# Mutating a minibinder against ribosomal protein bS16

The target was bacterial small ribosomal subunit protein bS16.

Target sequence: MLKLRLTRLGRKKQPVYRIVAMEALGKRDGKAVAYLGTFNPLFAENQVKVNEEEVLKFLSNGAQPTQTVKSLLVKTGTWAKFEESKRK

Starting binder, 94 residues: SEEEKKALKNIFKFIGELIQEIAKKVEKGKDSKNYEKFKVMVDVLLSVFEKVKASEDDDKVDILFEMADAIVDAFENGGDEGFDKFKALLKKVQ

The predicted pose of the binder on its target:
């Protein structure tokens, strides 16, 4: 099962993150299957960038986001689009 | 630097909002079997969050995300795995 989760890109005092799709094996050595976006709180605006087409593709195939990633997708409007796509 | 302080302020704002969302989710399930355990986990996470925020301890930010995700995983999936993960993460932050 794939999960959508955050991974740290930034160094100390630079909390920059990447949104990734990753296997949920419970082990720490999983490699990212896809890079889906970034969360960069250093920006004044547009702190979250999302590859929306790819995210929607993974979600439609059953990938499960962590609560942290879901929160980001709600903020970008991507979660709303996913919910709408299920009604079609 | 001023940029670093702003980034930490922004990330702590996001984490605070995330914890509020989790707290609301747990309260909606207040009649559930493990409600008191989840309420304790949220209270512990909030306490740790406030300490990390006050000290501006960037090294612990990732642990806060992992603890928050572990609560929701335990809450939604009903498994001891989420509880065990939360406990392990708490040890790392103490």
């Amino acid at each position: 099962m794939l999960k959508l989760r955050l991974t740290r890109l930034g160094r100390k005092k630079q909390p920059v993150y990447r949104i990734v799709a990753m296997e949920a094996l419970g082990k720490r050595d999983g490699k990212a299957v896809a890079y889906l976006g970034t969360f960069n709180p250093l920006f004044a605006e547009n702190q979250v960038k999302v590859n929306e087409e790819e995210v929607l593709k993974f979600l439609s195939n059953g990938a499960q986001p962590t609560q942290t990633v879901k929160s980001l997708l709600v903020k970008t409007g991507t979660w709303a689009k996913f919910e709408e796509s299920k009604r079609k | 630097s001023e940029e670093e302080k702003k980034a930490l302020k922004n990330i702590f704002k996001f984490i605070g909002e995330l914890i509020q969302e989790i707290a609301k989710k747990v309260e909606k399930g207040k009649d559930s079997k493990n409600y008191e355990k989840f309420k304790v986990m949220v209270d512990v996470l909030l306490s740790v969050f406030e300490k990390v925020k006050a000290s501006e301890d960037d090294d612990k930010v990732d642990i806060l995300f992992e603890m928050a995700d572990a609560i929701v995983d335990a809450f939604e999936n009903g498994g001891d795995e989420g509880f065990d993960k939360f406990k392990a993460l708490l040890k790392k932050v103490q």

All structures and binding effects described here were computed, and none were measured.

## Round 1: K25Y

The predicted consequence of K25Y was preserved binding. In binder helix 1, K25 lay near the target's likewise positive K70, whereas tyrosine found no steady partner. Removing that potential repulsion brought no evident benefit, and the parent sequence was retained.

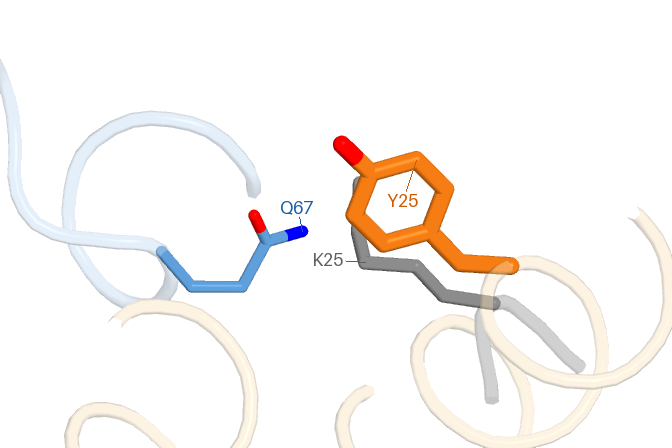
K25Y near target Q67, with the old side chain gray, the new one orange and target residues blue. Only one of the repeated predictions is pictured each time, with dashes for its possible hydrogen bonds; only those that persist from model to model count as bonds in the text.

## Round 2: F14V

Under F14V, predicted affinity moved downward. The helix 1 phenylalanine had spanned target F39, T68, S71, L72 and K75, but valine reached only F39. The shorter side chain probably left this largely nonpolar patch underfilled, and F14 stayed.

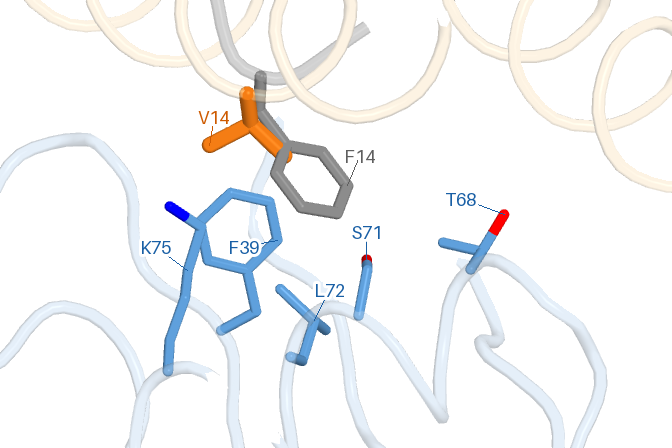
F14V with target F39, T68, S71, L72 and K75.

## Round 3: D58A

The D58A variant was predicted to keep the parent's affinity. In helix 3, D58 had formed a salt bridge with target R8 and a hydrogen bond to the target's K13 backbone. Alanine merely rested against K13, so those polar bonds appeared dispensable. The mutation was not adopted.

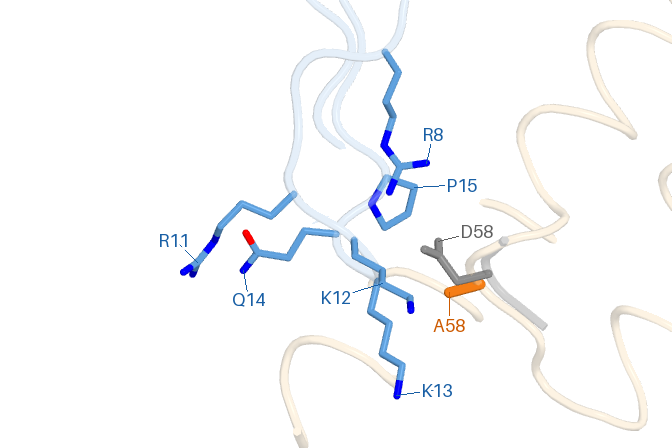
D58A beside target R8, K12, K13 and P15.

## Round 4: E3V + D58Y

The modelled effect of E3V + D58Y on binding was neutral. Binder position 3, in helix 1, only grazed target L42 with either side chain. Y58 traded aspartate's polar bonds for contact with target K13 and P15, suggesting room for a bulky residue. Neither mutation was kept.

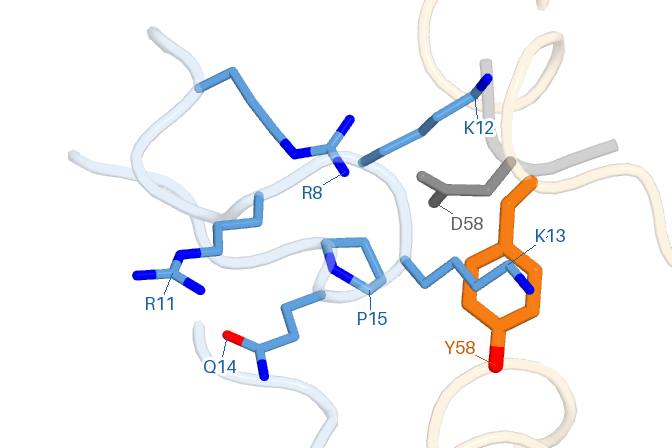
D58Y beside target R8, K13 and P15.

## Round 5: F65M

The predicted consequence of F65M was strengthened binding. The helix 3 phenylalanine had touched target Y17 and T68; methionine touched only Y17, while binder D69 gained a hydrogen bond to the target's Q67 backbone. A flexible side chain may have let the helix settle more comfortably. This variant became the parent sequence.

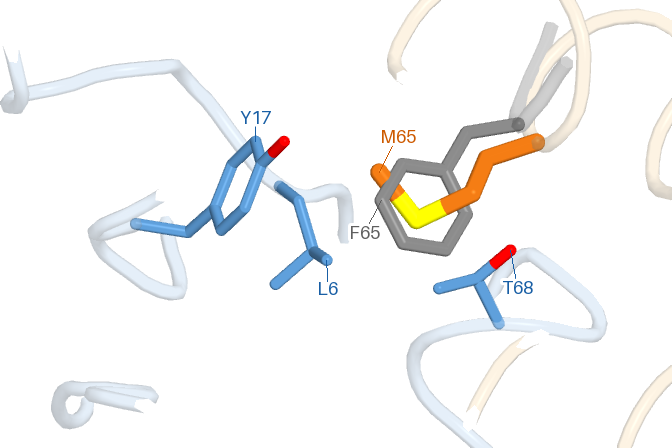
F65M with target L6, Y17 and T68.

## Round 6: V44E

Under V44E, computed affinity did not move. Neither valine nor glutamate at this helix 2 position contacted the target steadily, which probably explained the indifference to charge. The parent was unchanged.

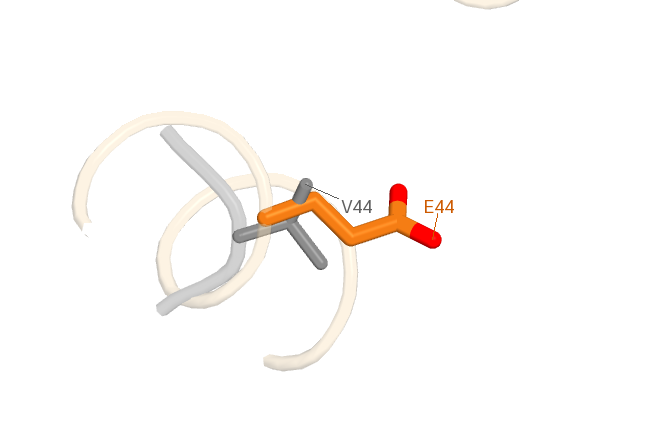
V44E, with no target residue close enough to be drawn.

## Round 7: D58E + D69E

The D58E + D69E variant was expected to match the parent's affinity. Both helix 3 acids grew by a methylene group yet kept their bonds: E58 to target R8 and the K13 backbone, and E69 to target T68 and the Q67 and T68 backbone. E69 also lay more broadly against the target, without evident gain. Both aspartates stayed.

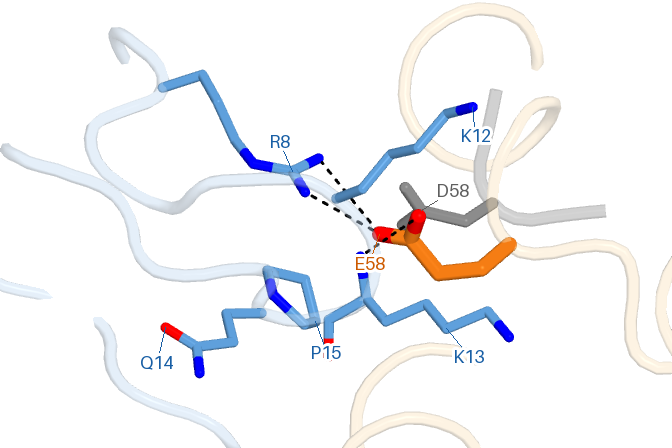
D58E beside target R8, K12 and K13.

## Round 8: D62N

The predicted effect of D62N on binding was neutral. Asparagine at this helix 3 position lost the salt bridge to target R8 and the packing against target Y17, but still hydrogen-bonded to Y17. The charge therefore seemed unnecessary, although D62 was retained.

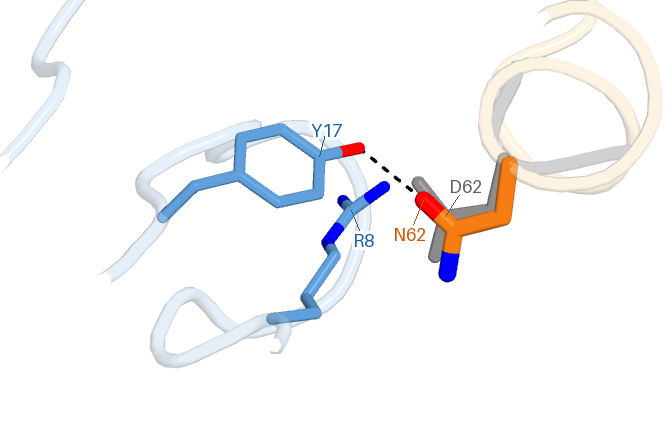
D62N with target R8 and Y17.

## Round 9: D69V

The predicted consequence of D69V was greatly weakened binding. Binder D69 had rested against target T66 and hydrogen-bonded to the Q67 and T68 backbone and the T68 side chain. With valine, the complex could not be modelled reliably, so its contacts were unknown. Backbone NH groups at the start of a helix welcome a carboxylate, and valine presumably left them unsatisfied. D69 stayed.

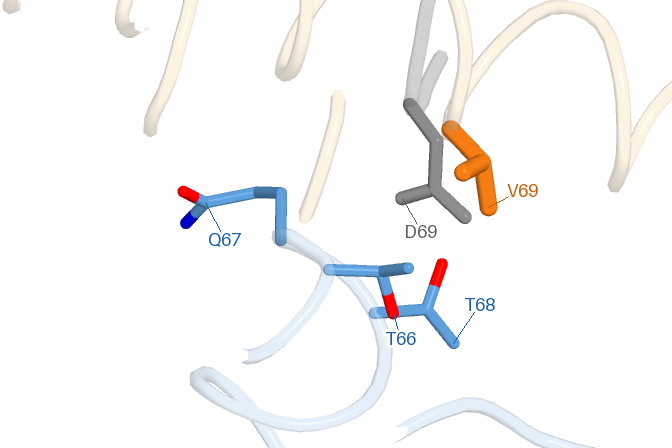
D69V laid onto the parent's pose, with target T66, Q67 and T68.

## Round 10: A7S + I22V

Under A7S + I22V, predicted affinity moved upward. In helix 1, S7 kept alanine's contact with target P15 but lost L42, and V22 drew back from target Q67. Meanwhile, binder K6, L8 and L18 picked up target L42, K13 and T68, respectively. The helix may have seated better, but neither mutation could be credited alone. Both entered the parent sequence.

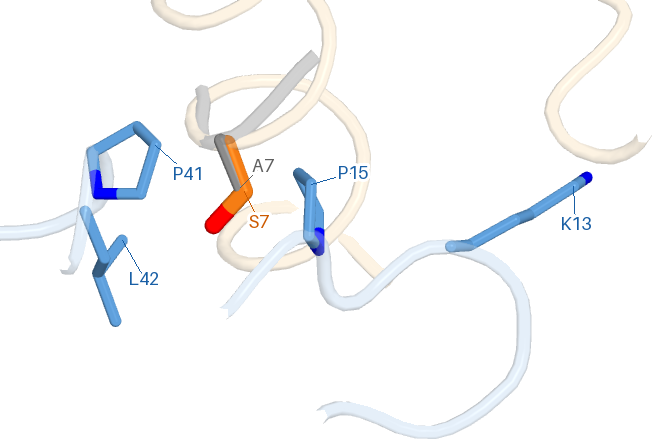
A7S near target P15, P41 and L42.

## Round 11: K6I + E66D

The K6I + E66D variant was predicted to gain affinity. Like lysine before it, binder I6 lay against target L42, plausibly giving that leucine a more hydrophobic partner. Binder position 66, in helix 3, had no steady target contact before or after. Their separate contributions were unresolved, and both were carried forward.

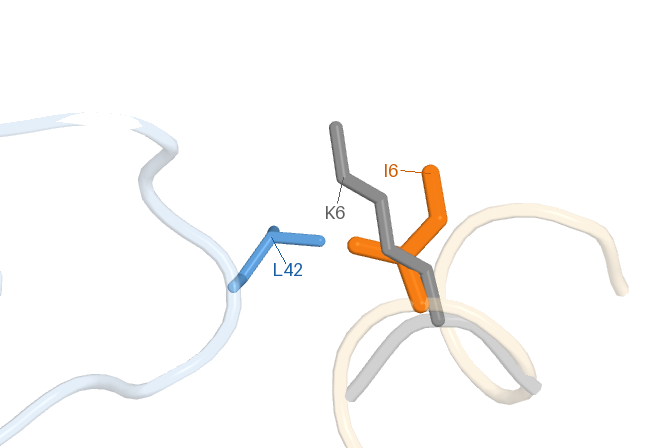
K6I against target L42.

## Round 12: I11V + D69E

The modelled effect of I11V + D69E on binding was detrimental. In helix 1, V11 still touched target P15 and P41 but lost isoleucine's reach to F39. Binder E69 kept its bond to the target's Q67 backbone but lost those to T68. Because E69 had been tolerated in round 7, the shorter V11 was a plausible cause, though the parent had since changed. Both were discarded.

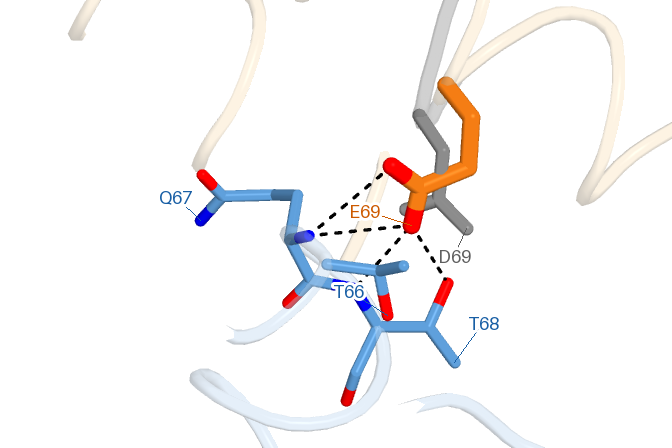
D69E with target T66, Q67 and T68.

## Round 13: K25E + D58S

The predicted consequence of K25E + D58S was preserved binding. The charge reversal left binder E25 only brushing target Q67 and K70, without a salt bridge. Binder S58 gave up the bonds to target R8 and K13 and scarcely met the K12–K13 loop. Both positions again seemed permissive, and the parent stood.

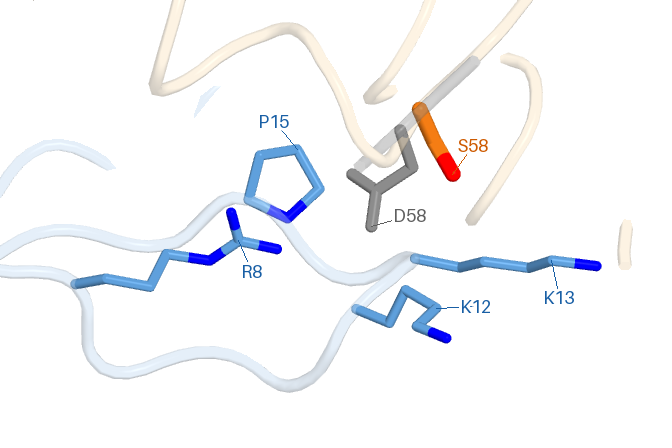
D58S beside target R8, K12 and K13.

## Round 14: E21D + V72L

Under E21D + V72L, computed affinity moved downward. The shorter D21 in helix 1 lost glutamate's hydrogen bond to target S71, while L72 in helix 3 met target Q67 as valine had. The lost bond offered one explanation, but the bulkier leucine could not be excluded. Neither was kept.

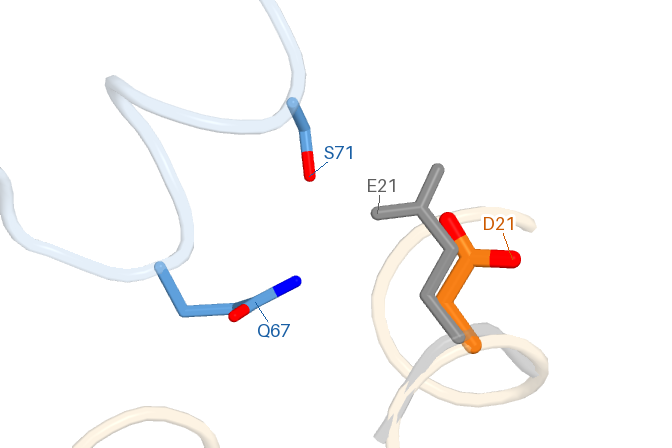
E21D near target Q67 and S71.

## Round 15: E17D + D62S

The E17D + D62S variant was predicted to keep the parent's affinity. Binder D17, in helix 1, lost the salt bridge to target K75. Binder S62 lost the bridge to target R8 but still hydrogen-bonded to and touched Y17, while binder M65 gained target L6. These bridges apparently contributed little, or the new packing compensated. The parent was retained.

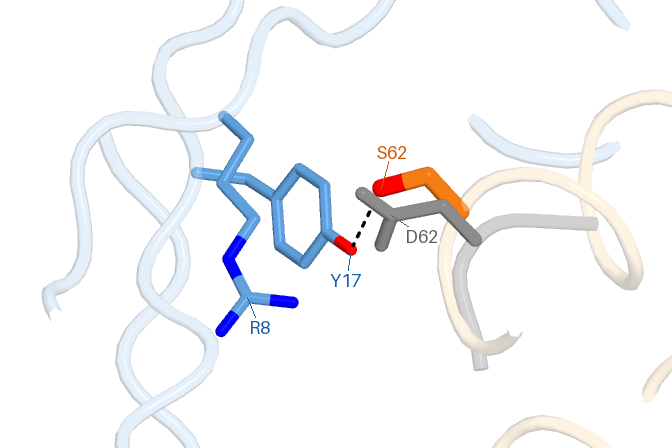
D62S with target R8 and Y17.

## Round 16: L18E + D58Y

The predicted effect of L18E + D58Y on binding was strongly detrimental. In helix 1, L18 had lain against target Q67 and T68. Glutamate still touched T68 and hydrogen-bonded to Q67 and S71, but binder F14 and E21 both lost S71. Y58 replaced aspartate's polar bonds with packing alone, against target K12 and K13. Since Y58 had been tolerated in round 4, partly burying a charge at position 18 was the likelier cause. Both were discarded.

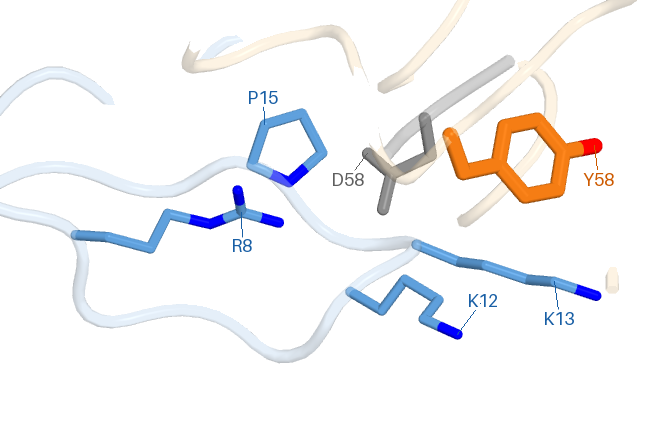
D58Y beside target R8, K12, K13 and P15.

## Round 17: E3M

The predicted consequence of E3M was preserved binding. Glutamate and methionine both rested against target L42, and extra hydrophobicity so near the binder's N-terminus seemed to add nothing. E3 stayed.

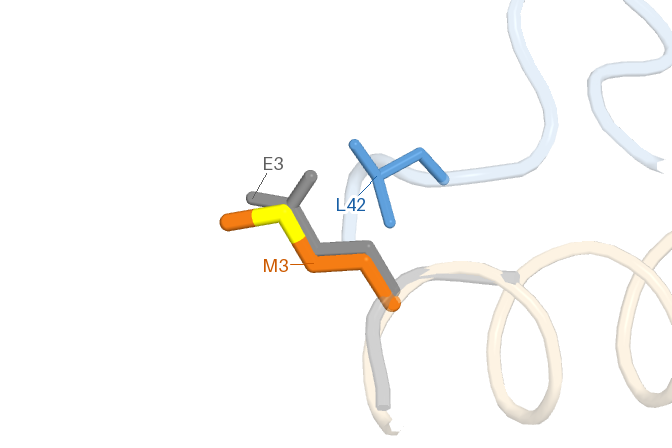
E3M against target L42.

## Round 18: K25N + M65F

Under K25N + M65F, predicted affinity moved downward. Binder N25 removed the like charge near target K70 and only grazed Q67. Binder F65 touched target Y17 and regained T68. Given round 5 and the earlier tolerance at position 25, the returning ring was probably responsible, despite its added contact. Neither mutation was adopted.

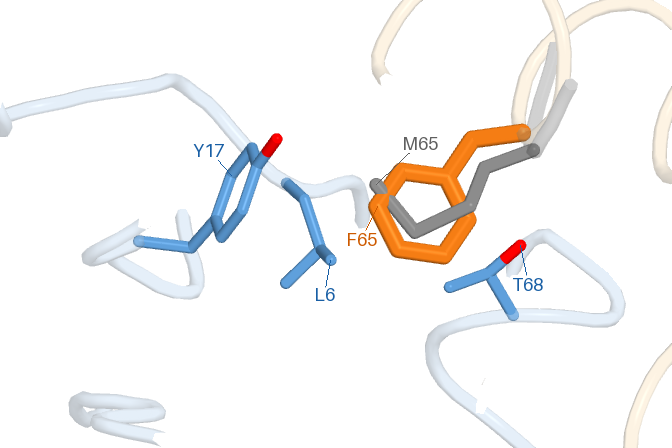
M65F with target L6, Y17 and T68.

## The final design

The best design came from round 11 and carried K6I + A7S + I22V + F65M + E66D. It had a confidently modelled interface and was predicted to bind far better than the starting binder.

Final sequence: SEEEKISLKNIFKFIGELIQEVAKKVEKGKDSKNYEKFKVMVDVLLSVFEKVKASEDDDKVDILMDMADAIVDAFENGGDEGFDKFKALLKKVQ

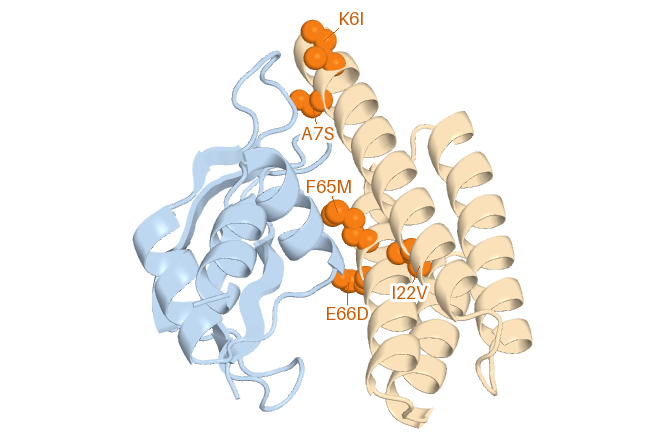
The final complex, with the target pale blue, the binder pale orange and side chains that differ from the start as orange spheres.

## What bS16 wants from a binder

The predictions favored a nonpolar face on binder helix 1, with a large side chain such as F14 spanning target F39 and L72. Paired mutations also pointed to I11 against target P15, F39 and P41, L18 against Q67 and T68, I6 against L42, and E21 reaching S71. On helix 3, the predictions favored flexible methionine over phenylalanine at position 65, beside target Y17, and a carboxylate at 69 for the target's Q67–T68 backbone, with aspartate the safer choice.

Binder positions 3, 25, 44 and 58 tolerated substitution, as did 62, where every side chain tried hydrogen-bonded to target Y17. Individual salt bridges appeared to matter little. The changes to avoid were shrinking F14, placing a nonpolar residue at 69 and, probably, introducing a charge at 18.